The target is a response regulator from Polyangiaceae.

Target sequence: MSPSPNAPAAPPRSPDDKNSGPSVFIVDDDDALVEALSDLLREEGYEVEAHTVASKALARLEAGARPDVILLDYLMPEMKGDAFLEALDRAGIDVPVMVLSAMNESRLDVPVRRVRAMIRKPFDLEKLLDELQRLAA

Starting minibinder sequence: MSERFKRYVRFAERYLEFKGYVFRREERREDGVTVVEFVFEEKGGPLIRVVPDEKGIKLERPAEEFPFSIRFR

A model of the two together, with the target as the first chain:
Amino acid sequence: MSPSPNAPAAPPRSPDDKNSGPSVFIVDDDDALVEALSDLLREEGYEVEAHTVASKALARLEAGARPDVILLDYLMPEMKGDAFLEALDRAGIDVPVMVLSAMNESRLDVPVRRVRAMIRKPFDLEKLLDELQRLAA
Amino acid sequence: MSERFKRYVRFAERYLEFKGYVFRREERREDGVTVVEFVFEEKGGPLIRVVPDEKGIKLERPAEEFPFSIRFR
Repeated sequence: MSPSPNAPAAPPRSPDDKNSGPSVFIVDDDDALVEALSDLLREEGYEVEAHTVASKALARLEAGARPDVILLDYLMPEMKGDAFLEALDRAGIDVPVMVLSAMNESRLDVPVRRVRAMIRKPFDLEKLLDELQRLAA
Repeated sequence: MSERFKRYVRFAERYLEFKGYVFRREERREDGVTVVEFVFEEKGGPLIRVVPDEKGIKLERPAEEFPFSIRFR
């Protein structure tokens, strides 16, 4: 009848997170896009953590969060994508990044290996989903 | 309709809601397929139409320019 008082139940854990799916951080200052995209990705089986403030996303990663992939808006008013990527490098955080960008400026100043895909806004939703699936696998 | 079509309809609807538009969603049958239209209530204004095609889903822009649009191809 009453629950055990001595310990919180360990959450059930599927092997390799098959039932919960892969995890994604979304870092984009467009609230509407973040909310709509978070809902879509959760329907696709992703665990989603969304940040409209880049420094909060960085704080989570520096505290030990390791999503399978980061969706990064390259042009955010508070922190540009190159600064975000440099912070990941300084912290030794090796999480693949997919960049979403409205700009056509061609070159990232950071290692190409970290940025595993770049998609222009307005993006093709099918292409975004396909690339995420490949990167989070 | 297909789950992919339904997902894109939900995505478009959520985006419009978060942008603060007041609209209604209407479903129509056109040539045997379901088309979803978002019609802005206060202006009777442009629609975004979610239309199935051979390669997937197409979002059609409204007849007039708005500062807001969603594109998927």

All structures and binding outcomes here were predicted from models of the binder and target together, not measured.

The first mutant carried Arg4Asn in the binder's first helix, where the arginine formed a salt bridge with the target's Glu126. With this mutation, the binder's predicted hold on the target was essentially unchanged, and the starting design remained the current lead. Asn4 made no steady contact, suggesting that the bridge contributed little.

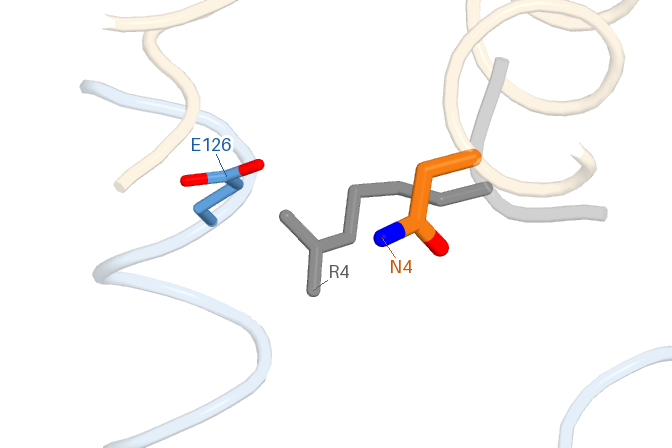
Arg4Asn near Glu126, with the old side chain gray, the new one orange and target residues blue. The close-ups each come from a single predicted structure, whose polar contacts are dashed; some don't hold up in repeat predictions, and the text doesn't count them.

Tyr8Phe came paired with Gly45Glu. Tyr8 lay against the target's Leu125 and Glu126, hydrogen bonding to the latter, while Gly45 sat in a loop without steady contact. This mutant was predicted to outbind the current lead and replaced it. Phe8 lost the hydrogen bond but additionally reached the target's Leu40 and Leu129, and Glu45 stayed off the target. Shedding the hydroxyl may have suited the ring to these leucines, though neither mutation was tested alone.

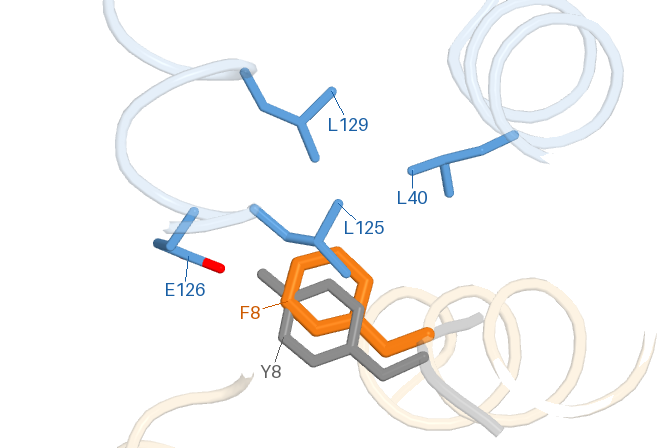
Tyr8Phe with the target's Leu40, Leu125, Glu126 and Leu129.

Phe8His, Arg10Lys and Phe18Val altered that ring, a salt bridge to the target's Glu43, and a side chain resting on its Ala32 and Glu35. Following these mutations, the binder was predicted to bind about as strongly as before, so they were set aside. His8 lost Leu40 and Leu129, Lys10 kept the bridge, and Val18 added the target's Asp31. Losses and gains may have cancelled.

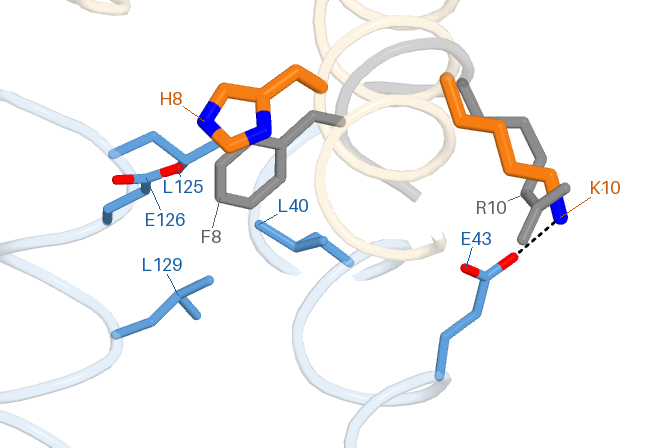
Phe8His and Arg10Lys with the target's Leu40, Glu43, Leu125, Glu126 and Leu129.

Phe8Ile changed the leucine-facing ring again, alongside Arg25Glu and Glu45Ser at positions without steady contacts. Afterward, the modeled binder held on more loosely than the current lead did. Ile8 touched only the target's Glu126. A short, branched side chain probably could not span the leucines, although the other mutations may have contributed.

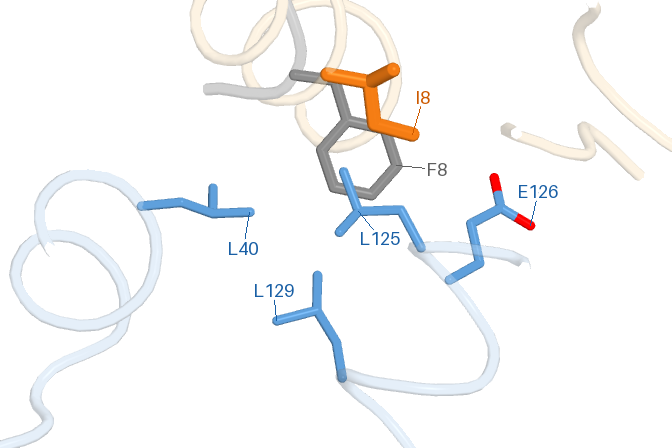
Phe8Ile with the target's Leu40, Leu125, Glu126 and Leu129.

Tyr15Met replaced a helix residue that packed against the target's Ala32 and Leu33. With it, predicted binding weakened. Met15 kept those neighbors and added Ala36, but a flexible chain perhaps fitted the surface less well than the rigid tyrosine.

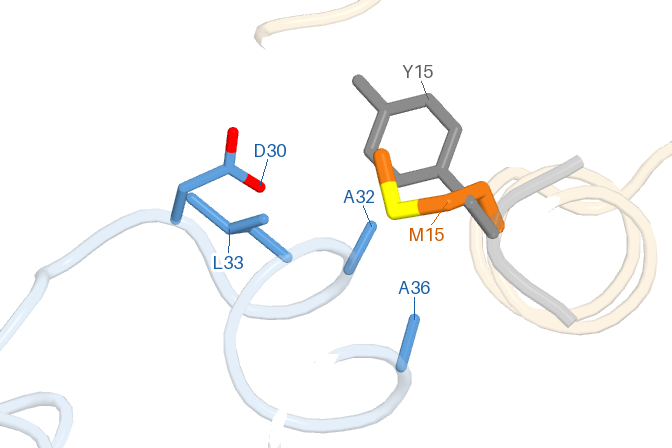
Tyr15Met with the target's Asp30, Ala32, Leu33 and Ala36.

Ile70Leu altered a loop residue that grazed the target's Leu125. The computed hold was about the same, and the mutation was not kept. Leu70 made no steady contact, so the original touch was probably dispensable.

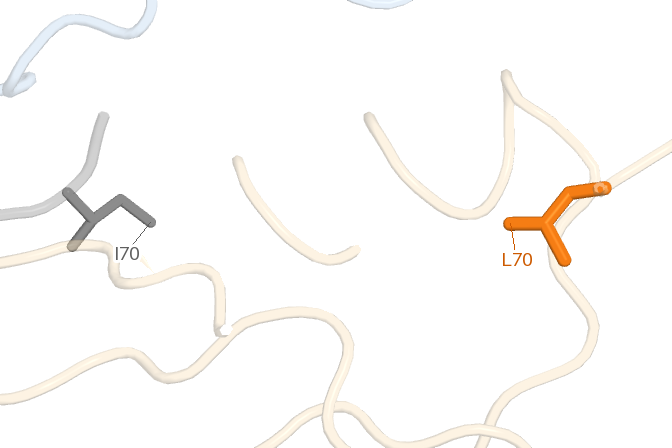
Ile70Leu, with the old binder laid onto the new pose.

Phe18Val returned, now with Arg61Ala and Ser69Val. Phe18 rested on the target's Ala32 and Glu35, Arg61 had no steady partner, and loop residue Ser69 hydrogen bonded to the backbone of the target's Phe123 and Leu125. This mutant was predicted to outbind the current lead by a wide margin and took its place. Val18 kept the same neighbors, Ala61 stayed clear, and Val69 only brushed the target's Pro122 and Phe123. The binder's Lys19 gained a salt bridge to target Asp30, while its Arg71 lost one to Asp124. These contacts did not explain so large a gain, and no single mutation could be credited.

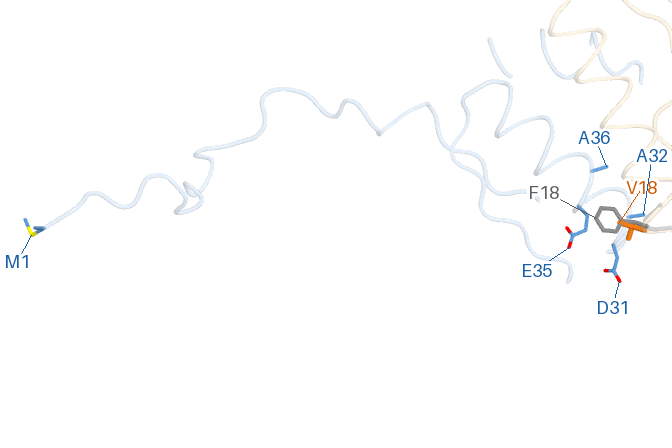
Phe18Val with the target's Asp31, Ala32, Glu35 and Ala36.

Phe66Leu shrank a loop residue in light contact with the target's Pro122. Following this mutation, the binder was expected to bind more weakly. Leu66 made the same faint contact, leaving the loss unexplained by the interface.

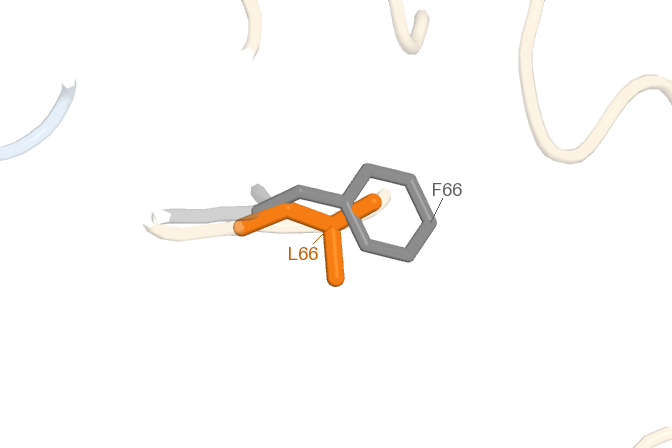
Phe66Leu in the binder's loop.

Ile57Asn lay in the binder's fourth strand, where the isoleucine's backbone hydrogen bonded to the target's Glu126. After this mutation, the modeled binder held on far more loosely than the current lead did. Asn57 had no steady contact. Since asparagine offers the same backbone groups, the hydrophobic side chain had probably helped position the strand.

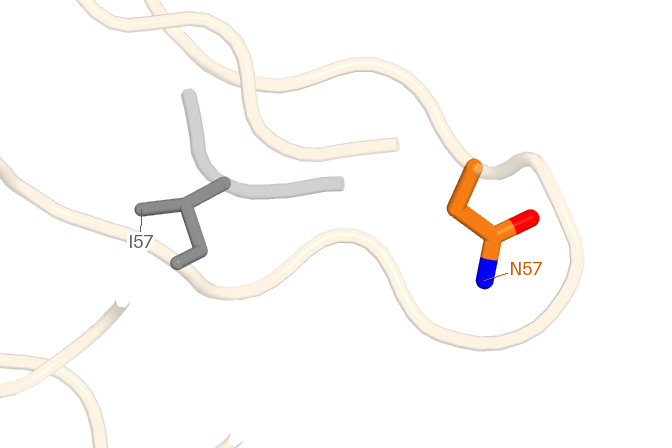
Ile57Asn, with the old binder laid onto the new pose.

Arg7Gln, Arg14Lys and Leu59Ile came together. Arg7 engaged the target's Glu43 and Glu44, Arg14 bridged to its Glu35 and Asp39 over Ala36, and Leu59 skimmed its Leu125. With these mutations, predicted binding held steady, and the current lead stayed. Gln7 hydrogen bonded to Glu44, Lys14 kept the Asp39 bridge, and Ile59 still skimmed Leu125. The replacements apparently preserved enough of the original chemistry.

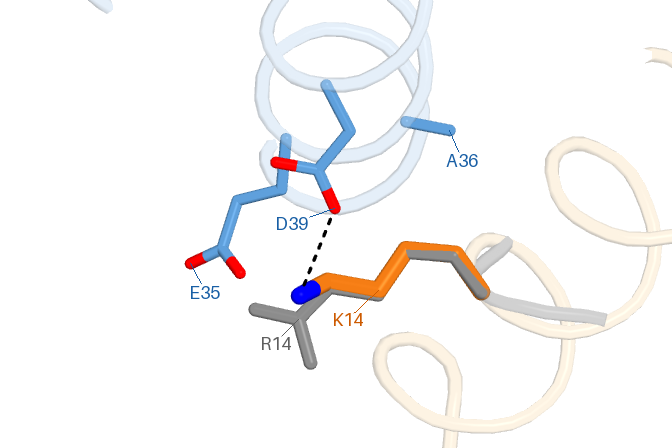
Arg14Lys with the target's Glu35, Ala36 and Asp39.

Arg10Asn, Arg14Met and Ile57Thr changed the residues bonded to the target's Glu43, Glu35 and Asp39, and Glu126, respectively. The predicted hold loosened greatly. Asn10 lost contact, Met14 packed without salt bridges, and Thr57 lost the backbone hydrogen bond. Removing positive charge from an acidic surface plausibly hurt, but the change at position 57 might have sufficed.

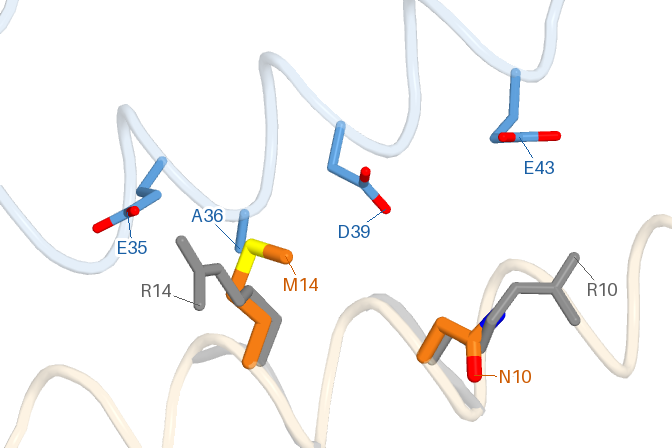
Arg14Met and Arg10Asn with the target's Glu35, Ala36, Asp39 and Glu43.

Arg4Glu reversed the charge of a residue that now bridged the target's Glu44 and Glu126 and touched its Leu129. This mutant was predicted to underperform the current lead. Glu4 sat close to Glu126. Because neutral asparagine had been tolerated earlier, repulsion was a likelier cause than the missing arginine alone.

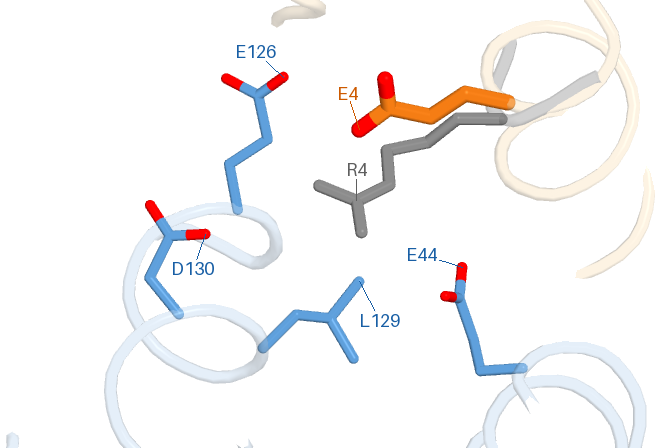
Arg4Glu with the target's Glu44, Glu126, Leu129 and Asp130.

Arg4His was combined with Phe11Glu and Tyr15Leu. Arg4 paired with target glutamates, Phe11 nestled among the target's Ala36, Leu37, Leu40 and Leu125, and Tyr15 covered its Ala32 and Leu33. Following these mutations, the binder was predicted to bind far more weakly. Its placement was too uncertain to assign contacts. Putting a charge into the hydrophobic center was a likely cause, though not an isolated one.

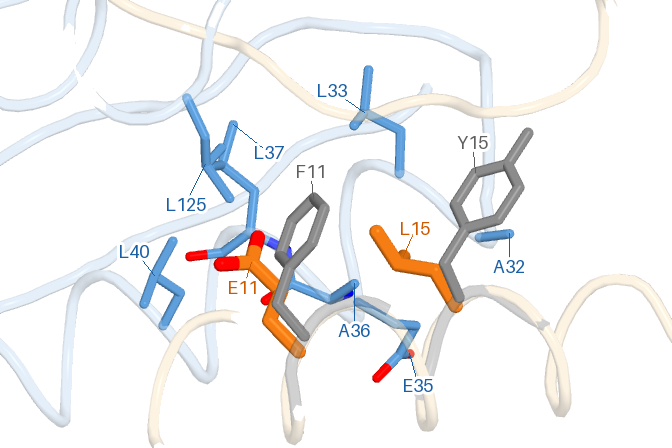
Phe11Glu and Tyr15Leu laid onto the earlier design's pose, near the target's Ala32, Leu33, Ala36, Leu37, Leu40 and Leu125.

Pro46Val changed a loop residue with no steady target contact. After this mutation, the modeled binder held on more tightly than the current lead did, and it became the new lead. Val46 also stayed off the target, so any benefit was presumably indirect, perhaps through the loop's shape.

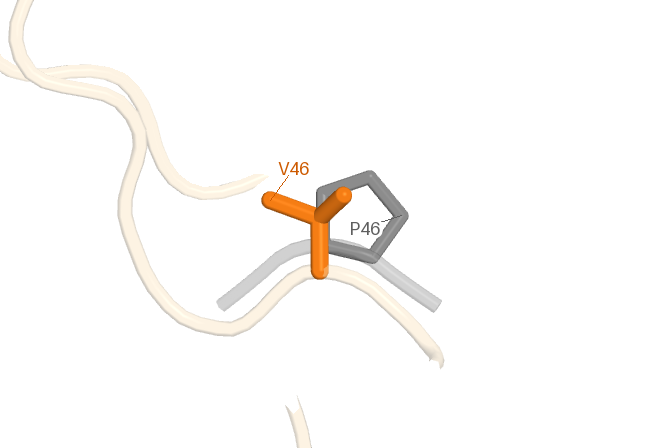
Pro46Val in the binder's loop.

Phe8Pro, Phe11Leu and Arg14Leu replaced both rings facing the target's leucines and the arginine bridging its Glu35 and Asp39. With them, predicted binding weakened sharply. The binder shifted, Pro8 touched only the target's Leu125, and Leu11 kept its neighbors, while Leu14 and Arg4 were left without salt bridges. Proline may have distorted the helix, compounding the lost packing and charge pairing.

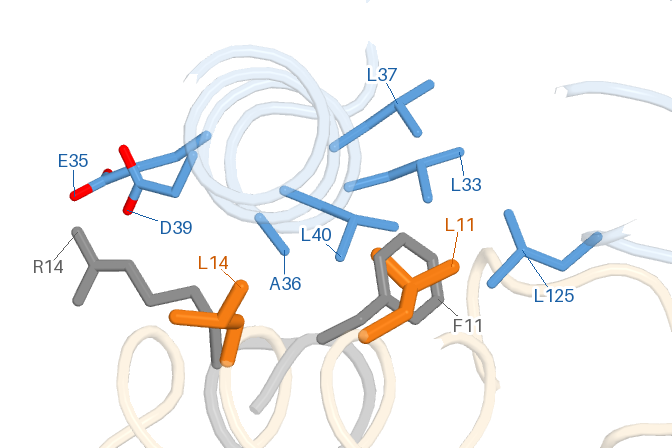
Phe11Leu and Arg14Leu with the target's Glu35, Ala36, Leu37, Asp39, Leu40 and Leu125.

Tyr15Phe, Lys19Val and Phe66Val altered contacts with the target's Ala32 and Leu33, its Asp30 and Ala32, and its Pro122, respectively. The computed hold loosened markedly. Phe15 kept its neighbors, but Val19 lost the Asp30 salt bridge and Val66 made no steady contact. The binder shifted, and its Pro67 and Phe68 left the target's Phe123, suggesting that the mutations together unseated this loop.

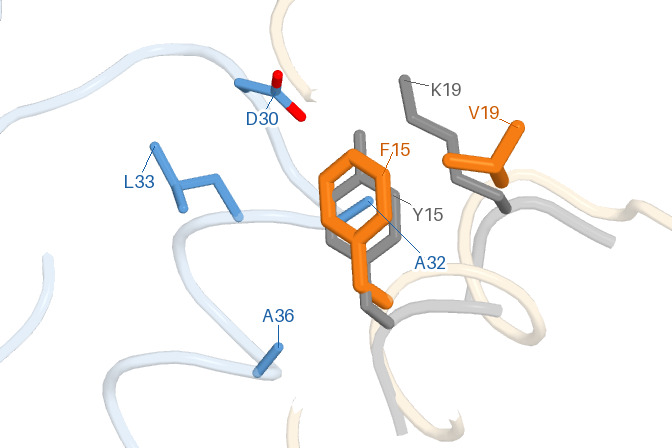
Tyr15Phe and Lys19Val with the target's Asp30, Ala32, Leu33 and Ala36.

Tyr15Met reappeared with Ile57Lys, changing the ring over the target's Ala32 and Leu33 and the strand residue bonded to its Glu126. This mutant was predicted to fall far short of the current lead. Met15 again added Ala36, and Lys57 traded the backbone hydrogen bond for a salt bridge to Glu126. Charge pairing apparently could not make up for losing both tyrosine and isoleucine.

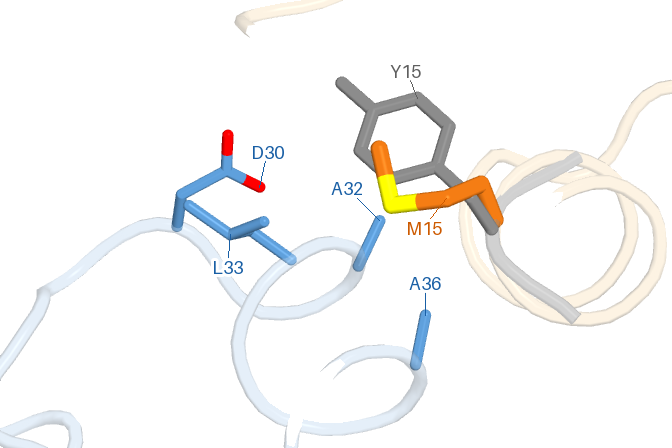
Tyr15Met with the target's Asp30, Ala32, Leu33 and Ala36.

Phe40Leu and Val50Leu lay in the binder's second and third strands, neither in steady contact with the target. Following these mutations, the binder was expected to bind much more weakly. Both leucines stayed off the target, yet the binder's Ile57 lost its bond to target Glu126. Altered packing within the binder may have displaced that strand.

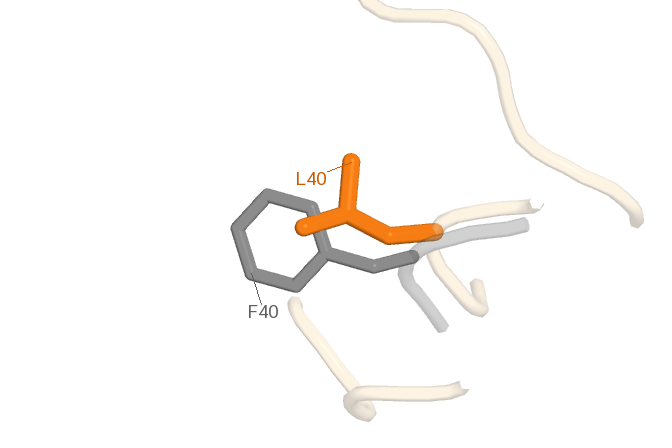
Phe40Leu in the binder's second strand.

The best design carried Tyr8Phe, Phe18Val, Gly45Glu, Pro46Val, Arg61Ala and Ser69Val. It was predicted to bind far better than the starting design, with a confidently modeled interface.

Final sequence: MSERFKRFVRFAERYLEVKGYVFRREERREDGVTVVEFVFEEKGEVLIRVVPDEKGIKLEAPAEEFPFVIRFR

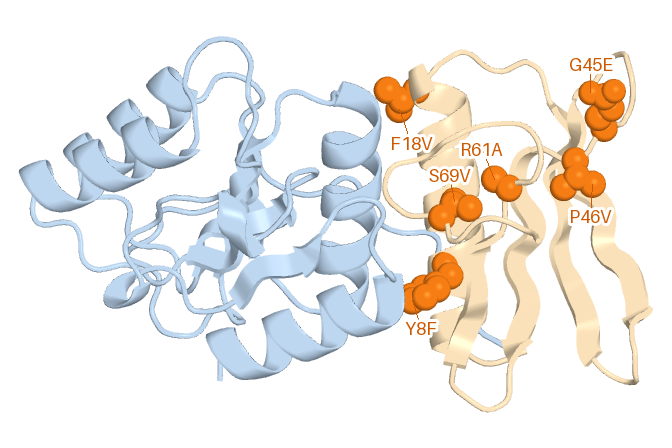
The whole final complex, with the target pale blue, the binder pale orange and side chains that differ from the start as orange spheres.

Overall, the predictions favored a binder helix with a hydrophobic center and positive edges. Phe8 and Phe11 covered the target's patch of Leu37, Leu40, Leu125 and Leu129, Tyr15 covered its Ala32 and Leu33, and valine sufficed at position 18. Basic residues at binder positions 4, 7, 10, 14 and 19 met the target's Asp30, Glu35, Asp39, Glu43, Glu44 and Glu126, with some room for lysine or neutral polar replacements.

Beyond the helix, the models favored keeping the binder's Ile57, whose backbone bonded to target Glu126, and Phe66, beside the Pro67 and Phe68 that met target Phe123. They disfavored negative charge at binder position 4, methionine at 15 and polar side chains at 57. Combinations that put charge at 11, proline at 8, or leucines at 40 and 50 were also best avoided.